Researcher: The target is a HIT domain-containing protein.

Target sequence: MAKPLKPKSKAKSKTLAATDPNHPESWLYLLSENTLTFGVLRSTFKDRTNSAVEFGKRKLQPVQPPPTEPDAITAERVDVILPEGAEDQFATPLPFLEGCDEMQVNPAILVYLTIPTPDVDRMHHAWEKGRAFARILADERGLATLLIQHAPGRISSPNQPHLHLLICPRRTAKAGLRYGGLDNELLYNDGARVLVERWAEFTETGS

Starting minibinder sequence: SKAVEELKKEAEKKAGDDEFARGVLQIIMNKYENKLITEEQAELYLRQLLEYIKSGEMPQELSDFIQ

Folding the sequences together gives this model.
């Protein structure tokens, strides 16, 4: 009877894809109220470590960038809306996303909201509504948001135009972004209700 | 649509207590009922949801749609 080879203690592979598109349950709570989609990107799930950078890059690059500019943003519009007190270095997408990954805090590294902006809306009007809402989140909750606009029709996708809000779940404190407490209200199923209701109020009142 | 309703019923049954799968079903049906996707898209996404429930792997088109 042949003896088995010595089992290998496998060094942990660091290069695991942080967000696997075939297993969205590992990084996304989904709730739909009317047409909005809410999700939470968890820092870890089972044996996987998730990445705000990898998730965010998929949103920043809905189409493949030119080979000569592999990091080029291909989304229609992008901005980071920062609360007062956040450091200037977080005002651009990649540093913002890297900052979210550096928190390494369970349960979440991003709160995620998708808002459809149907084809009857003008793109810049939808964008400005998204920016105004992200400003509300910054002012009222101390949360920074990476706002991304997709125009799928321009790339022959059947999907509707929409906005992605990638929200840092930790409030800004005097010491800077991420130094405040977690916004626990947004990290569970109640978070969908909170954001959907606030969005509805904003769309009705302008504020 | 008869086909969408049959797929919806099958997905409800197969999802059972899986909160994530039920959430995806809710997204598909809400967008279909609000005319944000076509009958053909709804059928595709419902079939892909059933594939996900069976295999644990979500097809790319549905994954892109819910994100």
């Amino acid at each position: 009877m042949a003896k088995p080879l010595k089992p290998k203690s496998k060094a942990k592979s660091k290069t695991l894809a942080a967000t696997d598109p075939n297993h969205p349950e590992s990084w996304l709570y989904l709730l739909s109220e009317n047409t909005l989609t809410f999700g939470v990107l968890r820092s870890t799930f089972k044996d996987r470590t998730n990445s705000a950078v990898e998730f965010g890059k998929r949103k920043l690059q809905p189409v493949q960038p030119p080979p000569t500019e592999p990091d080029a943003i291909t989304a229609e519009r992008v901005d980071v809306i920062l609360p007062e007190g956040a450091e200037d270095q977080f005002a651009t997408p990649l540093p913002f996303l890297e900052g979210c990954d550096e928190m390494q805090v369970n349960p979440a590294i991003l709160v995620y909201l998708t808002i459809p902006t149907p084809d009857v809306d003008r793109m810049h009007h939808a964008w400005e509504k998204g920016r105004a809402f992200a400003r509300i989140l910054a002012d009222e909750r101390g949360l920074a948001t990476l706002l991304i606009q997709h125009a799928p029709g321009r790339i022959s996708s059947p999907n509707q135009p929409h906005l992605h809000l990638l929200i840092c779940p930790r409030r800004t404190a005097k010491a800077g972004l991420r130094y405040g407490g977690l916004d626990n209200e947004l990290l569970y199923n109640d978070g969908a209700r909170v954001l959907v209701e606030r969005w509805a109020e904003f769309t009705e009142t302008g504020s | 649509s008869k086909a969408v309703e049959e797929l919806k019923k099958e997905a409800e049954k197969k999802a059972g207590d899986d909160e994530f799968a039920r959430g995806v079903l809710q997204i598909i049906m809400n967008k279909y009922e609000n005319k944000l996707i076509t009958e053909e898209q709804a059928e595709l996404y419902l079939r892909q949801l059933l594939e996900y429930i069976k295999s644990g792997e979500m097809p790319q088109e549905l994954s892109d749609f819910i994100q």

Modeller: Every structure and outcome here is predicted, and none is measured.

Researcher: Would G23N in the binder help or hurt the interaction?

Modeller: It is predicted to help. The starting design has no reliable placement on the target, whereas the mutant's Asn23, in helix 2, hydrogen-bonds to the backbone of target Leu30. The amide probably supplies an anchor that glycine cannot. This mutant becomes the reference, the best design so far, on which further changes are made.

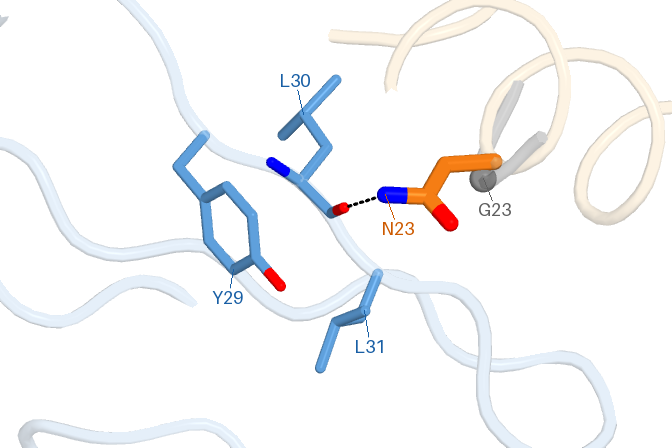
G23N beside target Tyr29, Leu30 and Leu31, with the old residue gray, the new one orange and the target's residues blue. These views use one predicted model apiece and draw its polar contacts as dashes; the discussion ignores those that don't recur across predictions.

Researcher: Is the mutant with K31Q and Q67I a better binder than the reference?

Modeller: Yes, it is modelled as better, and both changes are kept. In helix 2, Lys31 only grazes target Thr35 and Thr37, while Gln31 hydrogen-bonds to the Thr35 backbone. At the binder's tail, Ile67 gives up glutamine's hydrogen bond to target Arg58 but adds target Pro24 to its packing against Trp27 and Leu28. That nonpolar patch plausibly suits isoleucine, though either change could account for the gain.

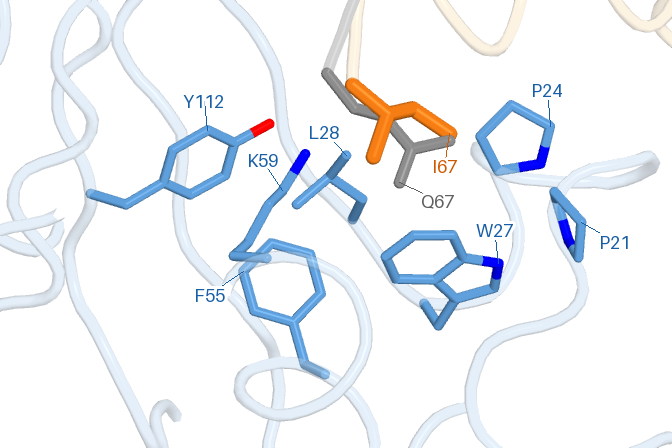
Q67I among target Pro24, Trp27, Leu28 and Lys59.

Researcher: What would you expect M58Y to do to binding strength?

Modeller: Probably nothing: it is predicted to be about level, so the reference stays. The binder's loop residue Met58 hydrogen-bonds through its backbone to target Asn22 and rests against Asn22 and Pro24. Tyr58 lies against target Arg58 instead, and the binder shifts, gaining contacts with target Pro62, Pro158 and Asn159 while losing others with Pro24, Glu25 and Leu30. These may cancel out.

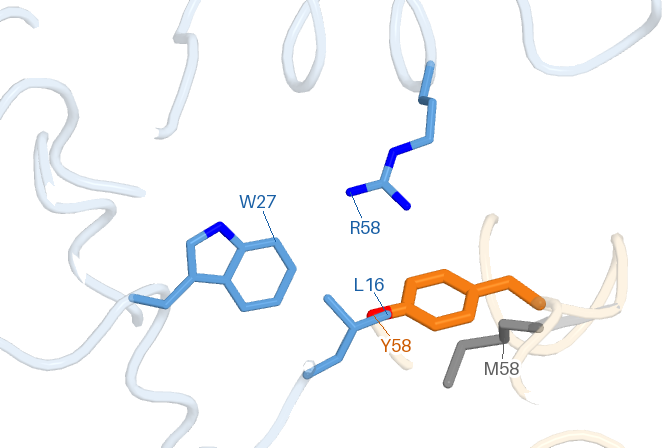
M58Y near target Trp27 and Arg58, with the old binder laid onto the new pose.

Researcher: Would a mutant with Q26K, Y52F and I67Q lose grip on the target?

Modeller: Yes, its predicted grip loosens. Binder position 26 touches target Ser32 either way. In helix 3, Phe52 still lies against target Glu25 but lacks the hydroxyl that hydrogen-bonds to it. Binder Gln67 gains a bond to the backbone of target Pro21 but loses packing on Pro24 and Leu28. Either loss could matter.

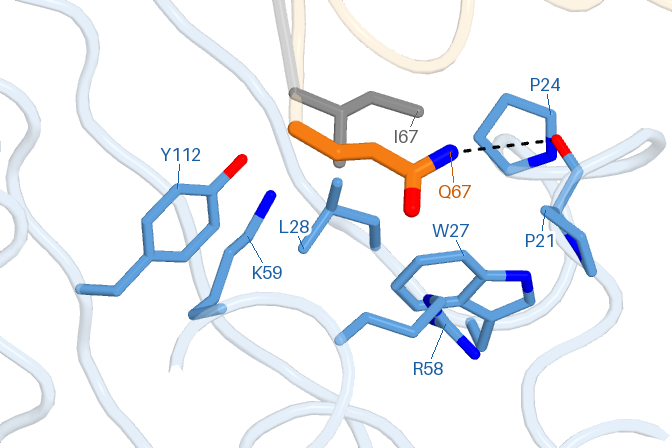
I67Q among target Pro21, Pro24, Trp27 and Leu28.

Researcher: Does L36H help or hurt?

Modeller: It hurts greatly in the prediction. In the binder's loop, His36 keeps leucine's contacts with target Thr35, Pro116, Pro118 and Gln160, although binder Gln26 comes away from target Ser32. A polar ring may suit this proline-rich patch less than leucine does, but the contacts hardly explain so large a drop.

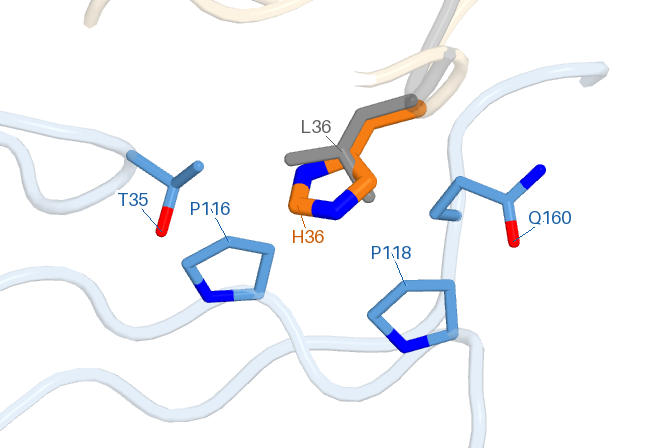
L36H beside target Thr35, Pro116, Pro118 and Gln160.

Researcher: Do Y52N and M58N together make a better binder?

Modeller: No, a far poorer one is predicted, with no dependable binding position. In the reference, Tyr52 meets target Glu25, and Met58 meets target Asn22 and Pro24. Short, polar asparagines may be unable to replace that packing, but their effects cannot be separated.

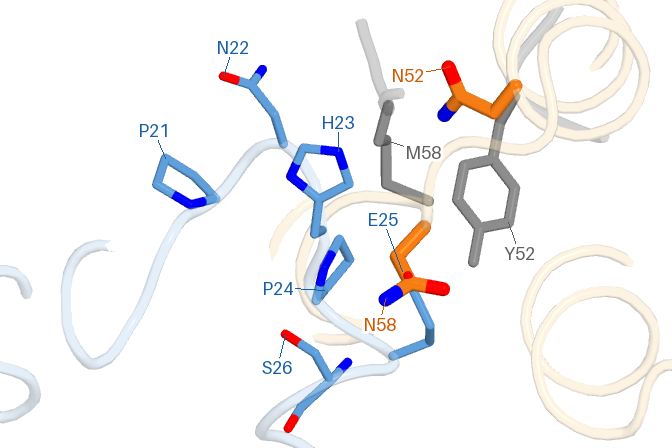
M58N and Y52N near target Asn22, Pro24 and Glu25, with the mutant laid onto the earlier design's pose.

Researcher: What should N23R, N30L and N34V do to binding strength?

Modeller: They are expected to weaken it sharply. Along binder helix 2, Arg23 trades the bond to target Leu30 for packing on Leu31. Binder Leu30 still touches target Asn34 but cannot form asparagine's hydrogen bonds to that residue's backbone and to target Ser32. Binder Val34 only skims target Thr35, where asparagine sits snugly. Losing the amide bonds is a plausible shared cause.

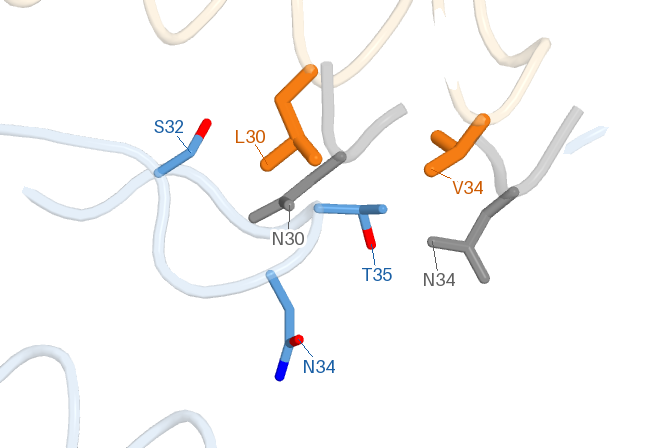
N30L and N34V beside target Ser32, Asn34 and Thr35.

Researcher: Would the Q31M mutant lose grip?

Modeller: Yes, its modelled grip loosens. Binder Gln31 hydrogen-bonds to the backbone of target Thr35, whereas methionine merely brushes target Thr35 and Pro116. It seems to surrender a polar contact for little packing in return.

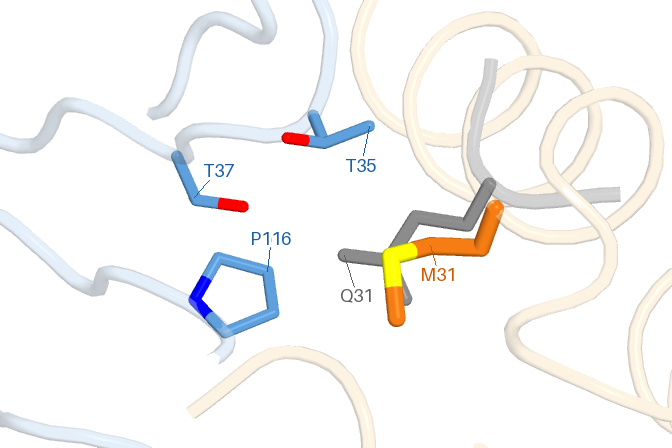
Q31M near target Thr35, Thr37 and Pro116.

Researcher: Would N23F, Y52E and I67Q help or hurt?

Modeller: They are predicted to hurt badly, leaving no trustworthy pose. The binder gives up the amide that bonds to target Leu30 and the isoleucine against target Pro24, Trp27 and Leu28. Its Glu52 could also repel target Glu25. Any of these might contribute.

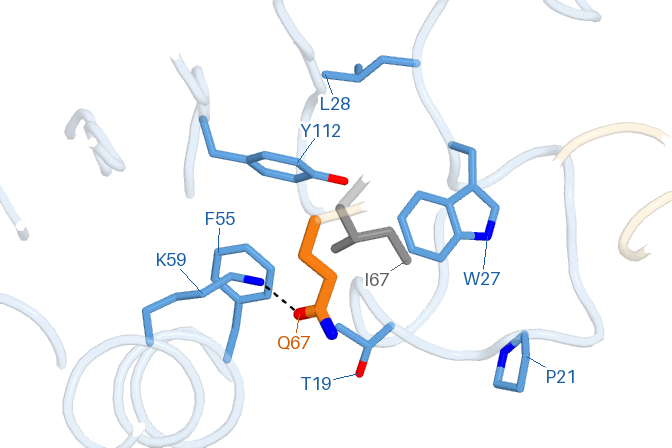
I67Q with target Pro21, Trp27, Leu28 and Lys59.

Researcher: Is the version with E19D and Y52I better than the reference?

Modeller: No, it is computed to be much poorer, and its placement is uncertain. Glu19, in binder helix 2, has only glancing contact with target Tyr29 and Asn189, while binder Tyr52 bonds to target Glu25 as isoleucine cannot. That makes Y52I the likelier cause, though it is not isolated.

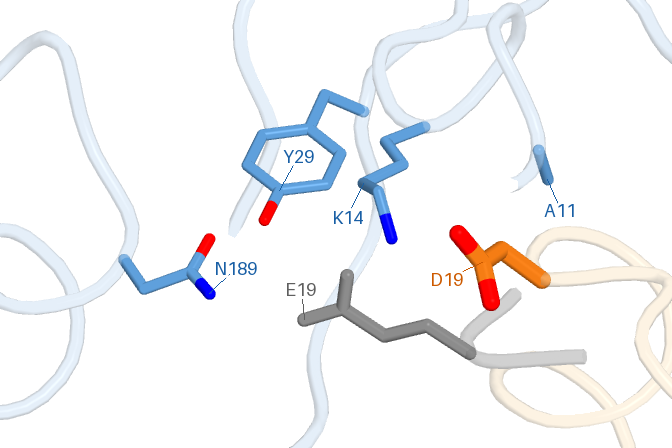
E19D with target Tyr29 and Asn189.

Researcher: How would N23H with Q41R affect binding strength?

Modeller: The prediction is weaker binding. Binder His23 leans on target Leu30 and Leu31 without asparagine's hydrogen bond. In helix 3, Arg41 touches target Pro158 as glutamine does, so the visible loss is at position 23, although the added charge could also matter.

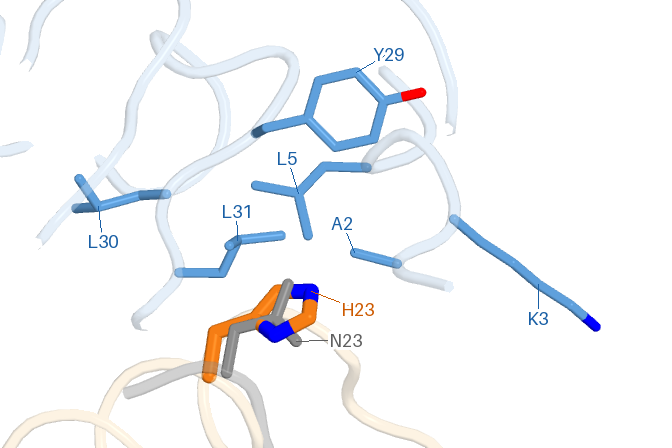
N23H beside target Tyr29, Leu30 and Leu31.

Researcher: If F20D were made, would the binder lose grip?

Modeller: Yes, its predicted grip loosens greatly. Phe20, in helix 2, covers target Pro24, Glu25 and Leu30, whereas aspartate finds no lasting contact. The binder shifts, and its Tyr52 and Met58 lose their bonds to target Glu25 and Asn22, respectively. A small acid probably fits poorly on a largely nonpolar patch beside a glutamate.

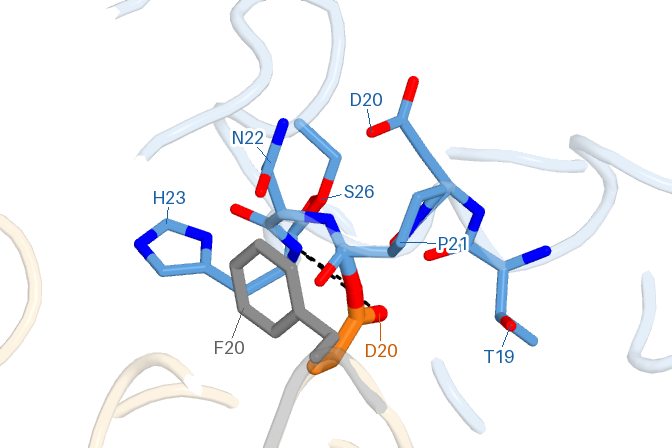
F20D near target Pro21, Asn22 and His23, with the old binder laid onto the new pose.

Researcher: Does N30Q help or hurt the interaction?

Modeller: It hurts, as modelled. Binder Asn30 hydrogen-bonds to target Ser32 and the backbone of target Asn34, while Gln30 simply rests against Ser32. Both carry an amide, so the extra methylene probably pushes it out of position.

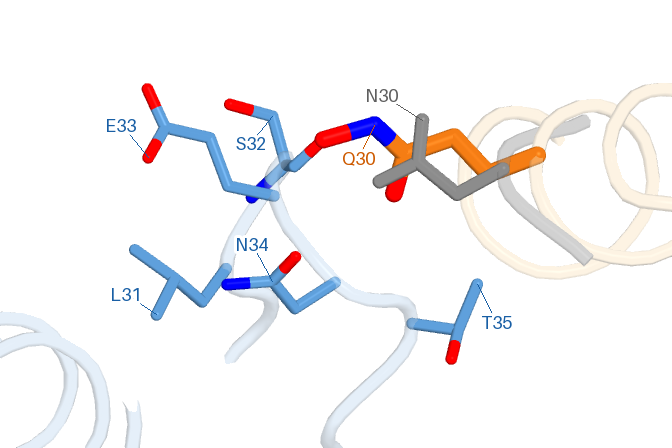
N30Q beside target Ser32, Glu33 and Asn34.

Researcher: Do Q26K, E39D and E61V give a better binder?

Modeller: Yes, a far better one is predicted, and it becomes the reference. Binder Lys26 keeps glutamine's contact with target Ser32, and position 39, in helix 3, has no stable contact either way. In helix 4, Val61 replaces an unengaged glutamate, sits against target Pro158 and bonds through its backbone to target Asn159. Binder Gln31 also gains packing on target Pro116, and binder Gln41 exchanges packing on target Pro158 for a bond to Gln160. Valine meeting a nonpolar proline ring is an attractive explanation, but the credit belongs to the set.

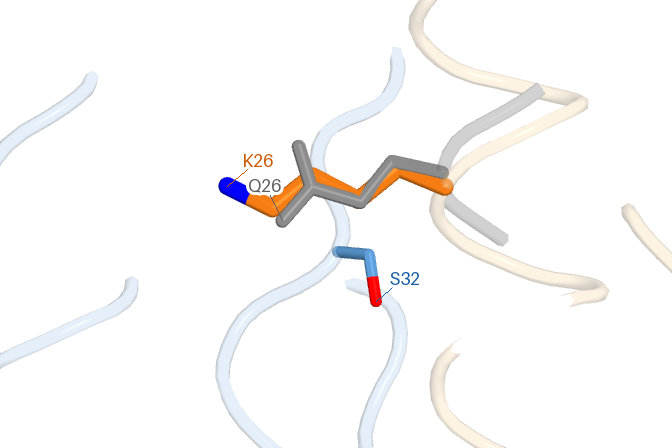
Q26K beside target Ser32.

Researcher: What do you expect N23Y to do to binding?

Modeller: I expect it to weaken greatly. Binder Tyr23 loses the bond to the backbone of target Leu30 and scarcely meets target Tyr29, Leu30 and Leu31. Binder Lys26, Gln31 and Tyr52 lose packing too, suggesting that the bulky ring disturbs the wider fit.

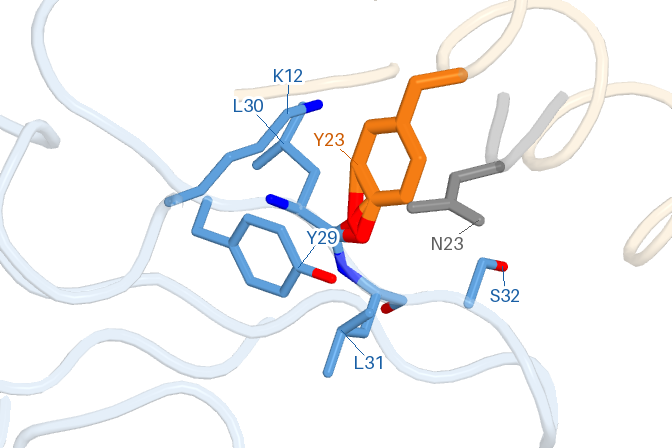
N23Y near target Tyr29, Leu30, Leu31 and Ser32.

Researcher: Would the N23L mutant lose grip?

Modeller: Yes, its computed grip loosens. Binder Leu23 lies against target Leu30 and Leu31 without the hydrogen bond, and binder Tyr52, Met58 and Ile66 lose some packing. As with histidine and arginine, touching this stretch apparently cannot replace bonding to its backbone.

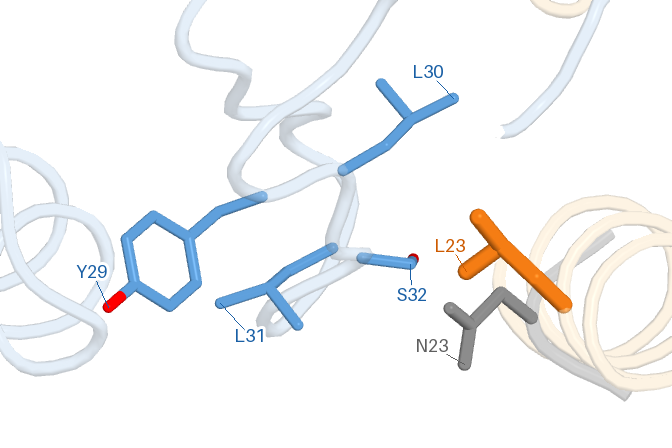
N23L beside target Leu30 and Leu31.

Researcher: Would L36E help or hurt?

Modeller: It is predicted to hurt severely, with no reliable bound arrangement. Binder Leu36 nestles against target Thr35, Pro116 and Pro118, where burying a charge is likely costly. Together with L36H, this suggests a need for a nonpolar side chain.

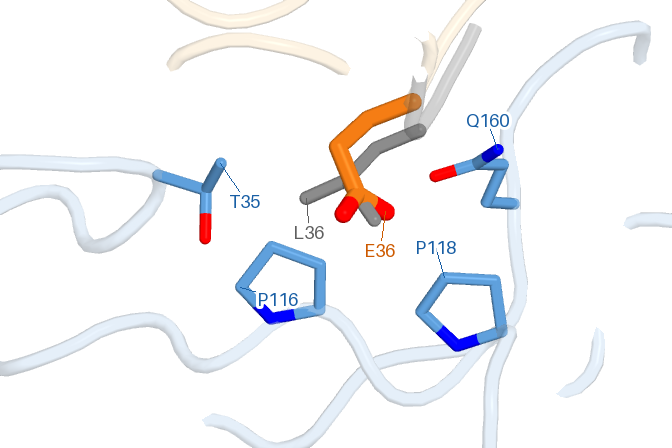
L36E with target Thr35, Pro116, Pro118 and Gln160.

Researcher: Is the Y45G mutant a better binder than the reference?

Modeller: No, it is modelled as far poorer and cannot be placed with confidence. Tyr45, in binder helix 3, hydrogen-bonds to target Asn159. Glycine removes that side chain and may also destabilize the helix.

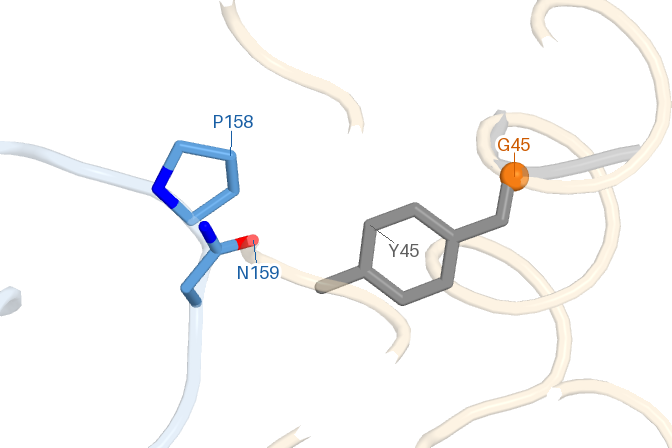
Y45G near target Pro158 and Asn159, with the mutant laid onto the earlier design's pose.

Researcher: Which design is best overall?

Modeller: The one carrying G23N, Q26K, K31Q, E39D, E61V and Q67I. It has a confidently modelled interface and is predicted to bind far better than the start.

Final sequence: SKAVEELKKEAEKKAGDDEFARNVLKIIMNQYENKLITDEQAELYLRQLLEYIKSGEMPQVLSDFII

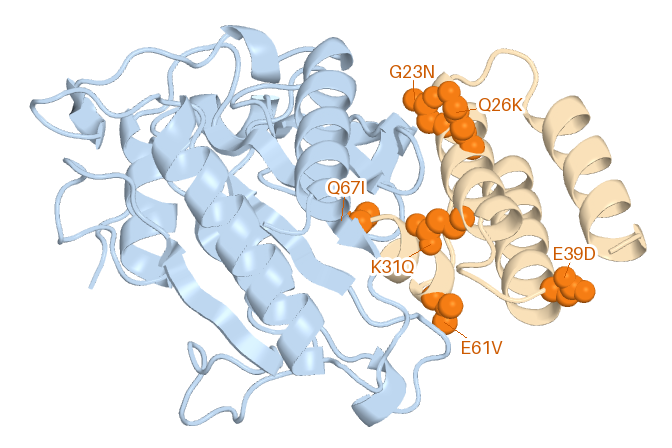
The whole final complex, with the target pale blue, the binder pale orange and side chains that differ from the start as orange spheres.

Researcher: What does this target want from a binder?

Modeller: The predictions favor short amides at binder positions 23 and 30, bonding to target Leu30, Ser32 and Asn34, and glutamine over methionine at binder position 31. They favor nonpolar side chains against the target's prolines: Phe20 on Pro24, and Leu36 on Pro116 and Pro118. Binder Val61 and Ile67 fit that pattern, and Tyr52 offers a hydroxyl to target Glu25, though the evidence for these comes from combined changes. Binder Tyr45, which bonds to target Asn159, is also worth keeping.

On the binder, the predictions argue against larger or greasy residues at 23, a longer amide at 30, an acid at 20, polar or charged residues at 36, and glycine at 45.